Student: What is the starting design, and how does it sit on its target?

Tutor: It is a nanobody paired with a DUF4351 domain-containing protein from Nostocaceae, and it has no reliable docked position. Every structure and binding effect here is computed, not measured.

Student: Here are the sequences, each numbered consecutively from its first residue.

Target: MKEEGREQGQIGEAINLTIRLLTRKFGDIGEEKRSLICGLLLSVVQDLSEALLDFNNVHDLQVWLNNVKS

Nanobody: QVQLQESGGGLVQAGGSLRLSCAASGSPVSRHYVGWYRQAPGKEREFVATILRRGTTIYADSVKGRFTISRDNAKNTVYLQMNSLKPEDTAVYYCAVLRTGPVSDVDNVAYWGQGTQVTVSS

The two are predicted to dock like this:
Amino acid sequence: MKEEGREQGQIGEAINLTIRLLTRKFGDIGEEKRSLICGLLLSVVQDLSEALLDFNNVHDLQVWLNNVKS
Amino acid sequence: QVQLQESGGGLVQAGGSLRLSCAASGSPVSRHYVGWYRQAPGKEREFVATILRRGTTIYADSVKGRFTISRDNAKNTVYLQMNSLKPEDTAVYYCAVLRTGPVSDVDNVAYWGQGTQVTVSS
Repeated sequence: MKEEGREQGQIGEAINLTIRLLTRKFGDIGEEKRSLICGLLLSVVQDLSEALLDFNNVHDLQVWLNNVKS
Repeated sequence: QVQLQESGGGLVQAGGSLRLSCAASGSPVSRHYVGWYRQAPGKEREFVATILRRGTTIYADSVKGRFTISRDNAKNTVYLQMNSLKPEDTAVYYCAVLRTGPVSDVDNVAYWGQGTQVTVSS
């Protein structure tokens, strides 16, 4: 079993789920934020998928993404 | 319910190092966002560093490259290694457990520790 193939599939699934949850919560989050999320490591996307539960608006998402990038 | 106990603060000369510890009880630290905040005299409490459930680390710009946050799940403890300390790092340092959300928003803190004093002399 290839660990890399499993991880790549997990990253894609985690990204897709996280974007769907954000979209359901805030509507279209825009291409810029989608692109940033698509570039995150698996563990960071998984952290985001839990953090979004406490977001009140799309600005909270932007702040979170800025903190992780910097 | 999570209880936090800080230790490791003290007096140190500029350029020196300290390691702060935050021992948690009541829940595994790996299930929480655990962070460090600090408050200098006359200033608002500000974000320093945090480590998320899956190990993502985030630092304030003022400490990036000098401070390192880490976690020991077996000891249920979060650490803040502070190197190249400056007089402006003087503050009370607080361990905190955050709710899920923006890490820089102090209103998202669920539990605060008591604080430990760090004093950096020039």

What does R54->Y + T56->V do in the nanobody's CDR2?

Tutor: Neither original residue has a known partner. The pair is predicted to be neutral. Docking stays uncertain, so the starting design remains our template, the best so far, on which mutants are built.

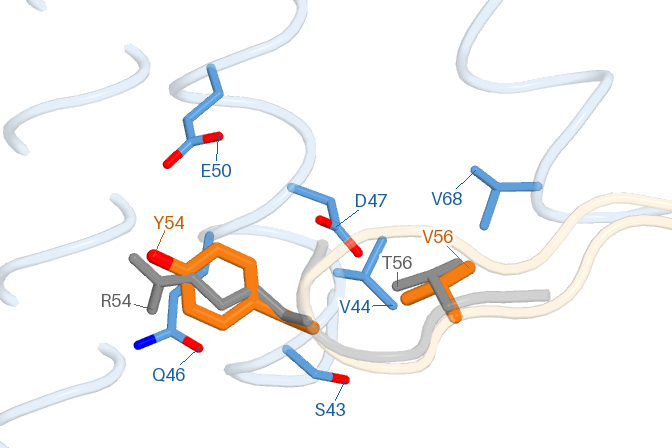
R54->Y + T56->V near target S43, D47 and E50, with old side chains gray, new ones orange and target residues blue. Throughout, dashed lines are the polar contacts of just the one model drawn; a bond that most other predictions lack is treated as absent in the text.

Student: And G55->A + R99->K, in CDR2 and CDR3?

Tutor: Again there are no dependable contacts to start from. Predicted affinity is about the same, and the pose is still unresolved.

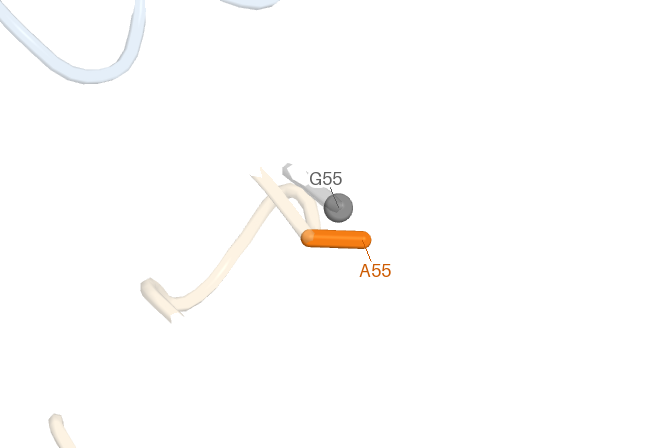
G55->A, with no target residue close enough to draw.

Student: What about R54->Y alone?

Tutor: R54 has no defined contacts, and replacing it brings a large predicted gain. Y54 packs against target S43, Q46, D47 and E50, hydrogen-bonding to E50 and, through its backbone, to D47. The ring probably settles on this helix better than a flexible arginine. This becomes the template. Evidently T56->V cancelled the benefit earlier.

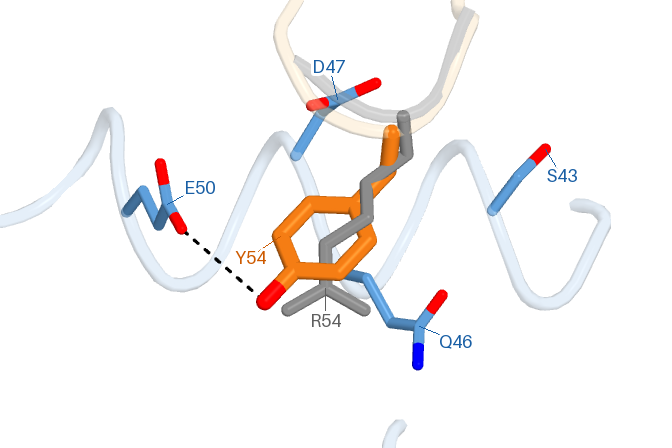
R54->Y beside target S43, Q46, D47 and E50.

Student: How does T56->V + G101->H fare?

Tutor: T56 rests against target V44, D47 and V68, with side-chain and backbone hydrogen bonds to D47. G101, in CDR3, grazes target D54. Predicted affinity hardly moves, so the template stays. Valine loses the side-chain bond, and both it and binder I58 leave target V68. H101 meets target A51, D54 and W64, hydrogen-bonding to the latter two, which may offset those losses.

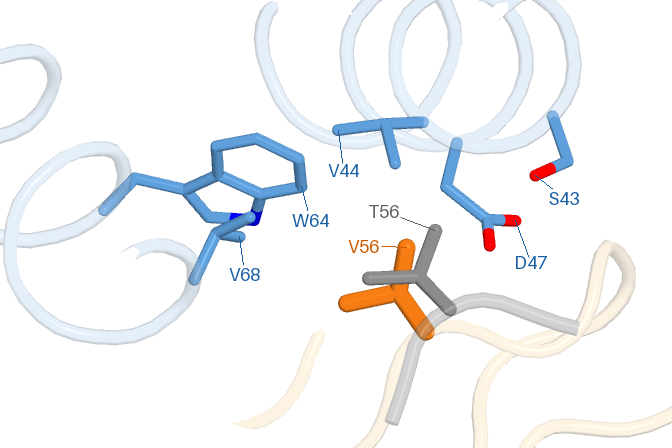
T56->V near target V44, D47 and V68.

Student: What happens with Y33->W + R53->Y?

Tutor: Y33, in CDR1, hydrogen-bonds to target E50. R53 forms a salt bridge with that glutamate and a backbone bond to target D47. The mutant is a poorer predicted binder, with no settled pose. Losing the charge pair is a plausible cause, though the tryptophan could contribute.

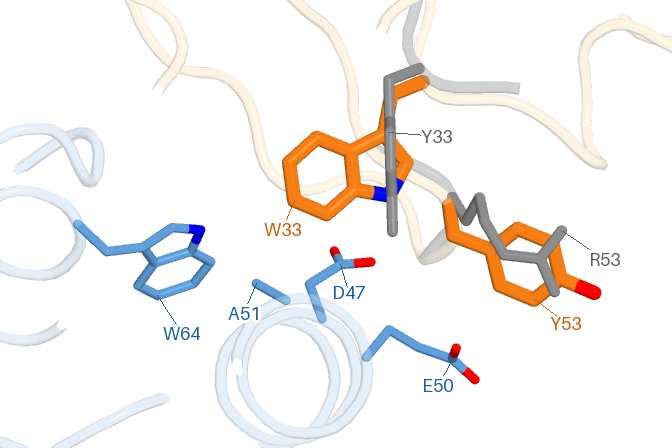
Y33->W + R53->Y near target D47, E50 and W64.

Student: And Y33->G + Y54->E?

Tutor: Both tyrosines hydrogen-bond to target E50, and Y54 also lies along the helix. Predicted affinity is far lower, and docking becomes uncertain. Both rings are gone, and a glutamate beside target D47 and E50 is probably repelled.

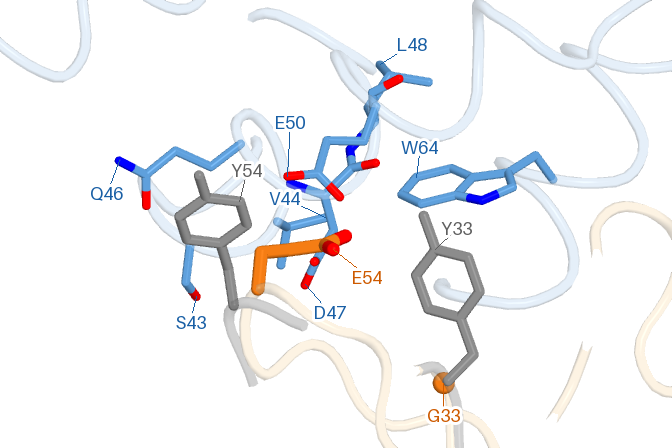
Y33->G + Y54->E overlaid on the template's pose, near target D47 and E50.

Student: What about Y33->H + Y54->V?

Tutor: This replaces the same two partners of target E50, and the predicted loss is large. No clear pose emerges. Valine adds no charge but may be too short to cover the ring's patch, although the histidine's share is unknown.

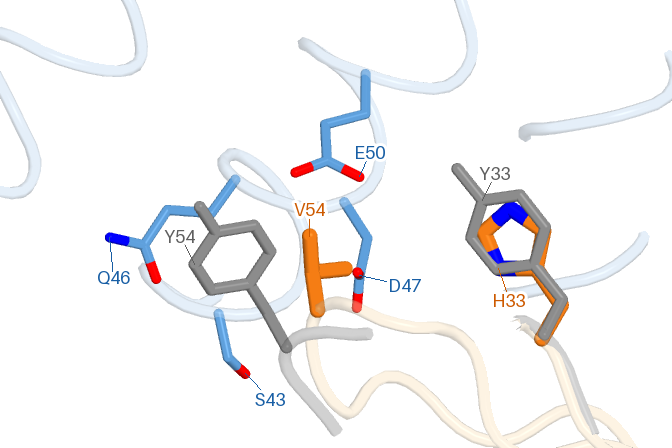
Y33->H + Y54->V overlaid on the template's pose, near target S43, Q46, D47 and E50.

Student: How about Y54->S + G101->I?

Tutor: Y54 spans four target residues, while G101 just brushes target D54. The pair is predicted to be strongly deleterious, leaving no trustworthy pose. Serine offers a hydroxyl without the ring's packing surface, and isoleucine might also crowd CDR3.

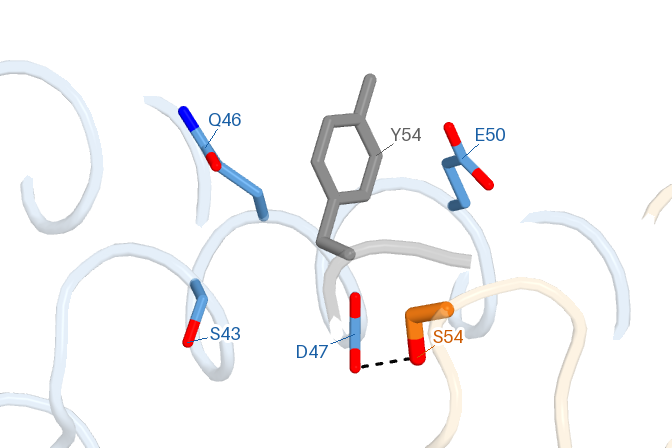
Y54->S near target S43, Q46, D47 and E50.

Student: And Y33->I + Y54->F?

Tutor: Each tyrosine currently donates a hydrogen bond to target E50. This mutant is a better predicted binder and becomes the template. I33 has no steady target contact, while F54 keeps the tyrosine's packing and its backbone bond to target D47. Both bonds to E50 are thus dispensable, suggesting that the ring is what matters at 54. The contacts don't explain the gain itself.

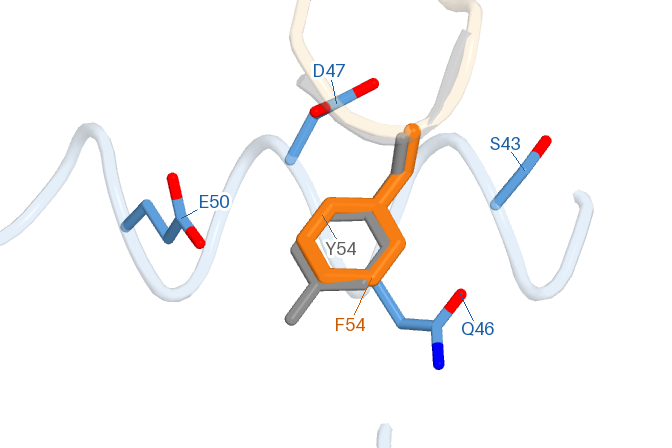
Y54->F beside target S43, Q46, D47 and E50.

Student: What does G55->L + T57->N do?

Tutor: The G55 backbone hydrogen-bonds to target D47, and T57 only skims target V68. Predicted affinity is much lower, with no dependable pose. The pair may disturb the loop's shape around D47, but neither mutation can be singled out.

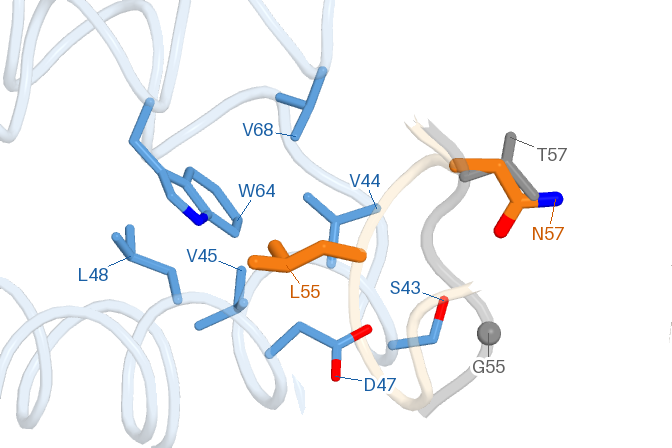
G55->L + T57->N overlaid on the template's pose, near target V44, D47 and V68.

Student: And L52->A + R53->D?

Tutor: L52 packs against target D47 and W64, and R53 pairs with target E50. The result is a large predicted loss and uncertain docking. Alanine probably leaves a gap, while aspartate would turn attraction to E50 into repulsion.

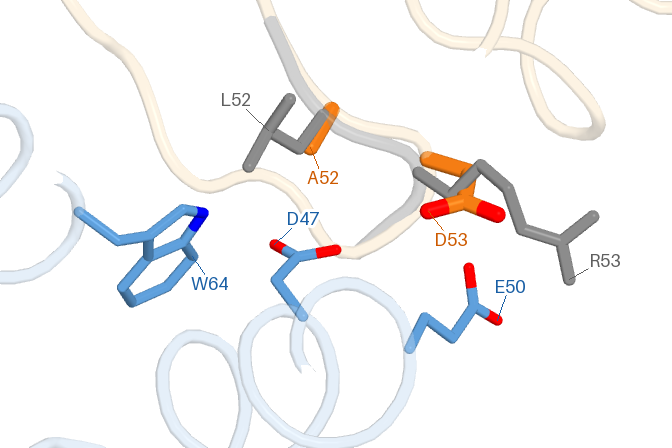
L52->A + R53->D overlaid on the template's pose, near target D47, E50 and W64.

Student: What about R53->P + T57->S?

Tutor: R53 holds both target D47 and E50, whereas T57 is marginal at target V68. This is a far poorer predicted binder. P53 only grazes D47 and E50, and S57 has no steady contact, though binder K64 gains a bond to the backbone of target S70. Proline lacks both the charge and the backbone NH, which likely explains much of the loss.

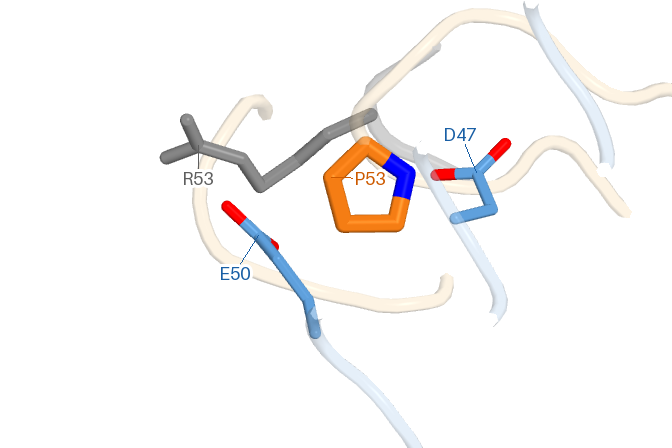
R53->P near target D47 and E50.

Student: How does T56->M + T100->R fare?

Tutor: These threonines hydrogen-bond to target aspartates, T56 to D47 and T100 to D54. The change is predicted to be highly deleterious, and the pose becomes unreliable. Both short hydroxyl side chains give way to long ones that may not fit, even with arginine's favorable charge.

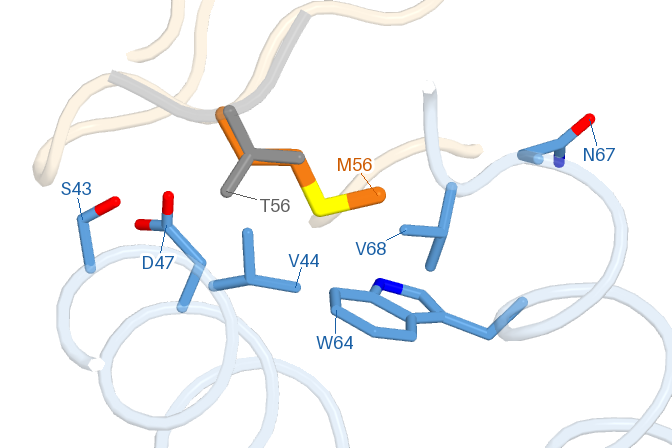
T56->M near target V44, D47 and V68.

Student: And R53->W + I58->H?

Tutor: R53 supplies the salt bridge to target E50, and I58 lies against target N67 and V68. Predicted affinity is far lower, with no clear docking. Every replacement of R53 so far removes its charge and accompanies a predicted loss, which suggests the bridge matters, though each has a second mutation.

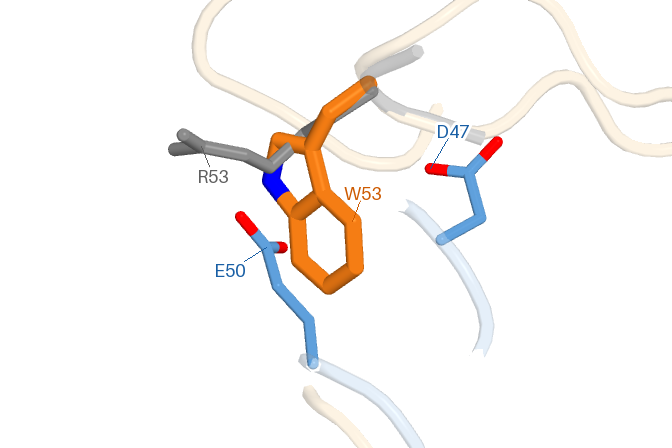
R53->W overlaid on the template's pose, near target D47 and E50.

Student: What happens with I58->F + P102->A?

Tutor: I58 touches target N67 and V68, while P102, in CDR3, has no steady partner. The predicted gain is large, making this the template. F58 keeps those contacts and also reaches target W64. A102 packs against target A51, D54 and F55, and the G101 backbone now bonds to W64, although T56 leaves target V44 and V68. The larger ring and a CDR3 freed from proline could both help.

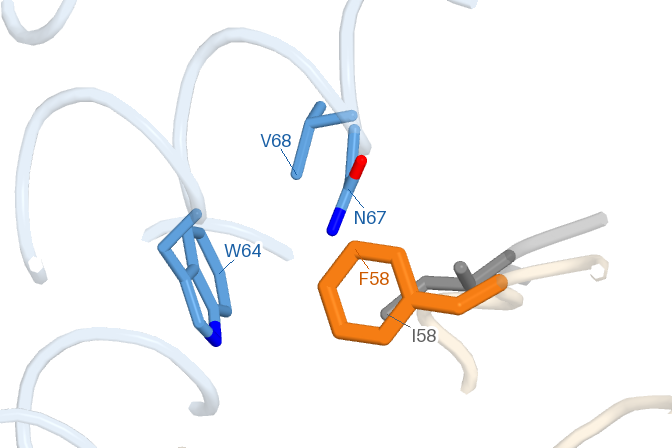
I58->F beside target W64, N67 and V68.

Student: What about F54->H + T56->M?

Tutor: F54 covers target S43, Q46 and D47, and T56 bonds to D47 through side chain and backbone. The mutant is a much poorer predicted binder, without a settled pose. Histidine is smaller and more polar than phenylalanine, but methionine at 56 has accompanied a large predicted loss before, so either could be responsible.

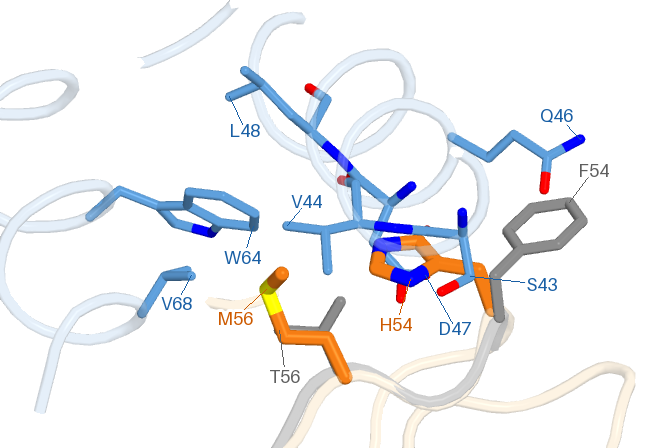
F54->H + T56->M overlaid on the template's pose, near target S43, Q46 and D47.

Student: And G55->R + F58->Q?

Tutor: G55 contributes a backbone bond to target D47, and F58 packs against target W64, N67 and V68. The pair is predicted to be neutral, so the template stays. R55 keeps the backbone bond, so glycine is not essential there. Q58 retains all three contacts and hydrogen-bonds to the W64 backbone. Binder T56 regains target V44 and V68, and binder Y59 forms a backbone bond with N67. These additions may compensate for the missing ring.

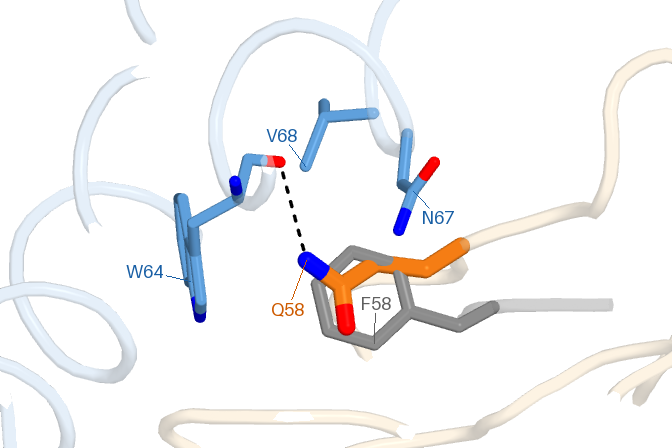
F58->Q beside target W64, N67 and V68.

Student: Which design is best overall?

Tutor: The one carrying Y33->I + R54->F + I58->F + P102->A. It has a confidently modelled interface and far higher predicted affinity than the start.

Final nanobody: QVQLQESGGGLVQAGGSLRLSCAASGSPVSRHIVGWYRQAPGKEREFVATILRFGTTFYADSVKGRFTISRDNAKNTVYLQMNSLKPEDTAVYYCAVLRTGAVSDVDNVAYWGQGTQVTVSS

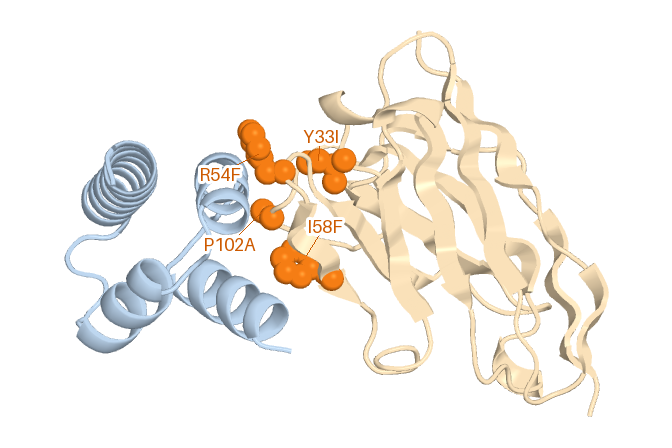
The final complex, with the target pale blue, the nanobody pale orange and side chains that differ from the start as orange spheres.

Student: So what does this target want from a binder?

Tutor: The predictions favor a CDR2 wrapped around target D47, with backbone hydrogen bonds from binder residues 53 to 56 and a hydroxyl from T56. They favor arginine at 53 for target E50, phenylalanine or tyrosine at 54 over target S43 and Q46, and leucine at 52 against target W64. Position 58 suits a side chain that reaches target W64, N67 and V68, whether phenylalanine or, alongside R55, glutamine. In CDR3, the favored T100, G101 and A102 lie close against target A51, D54, F55 and W64.

The predictions disfavor acidic residues facing target D47 and E50, loss of the charge at 53, small or more polar replacements for the ring at 54, and methionine at 56. Those warnings come from paired mutations, so each position's share remains an inference.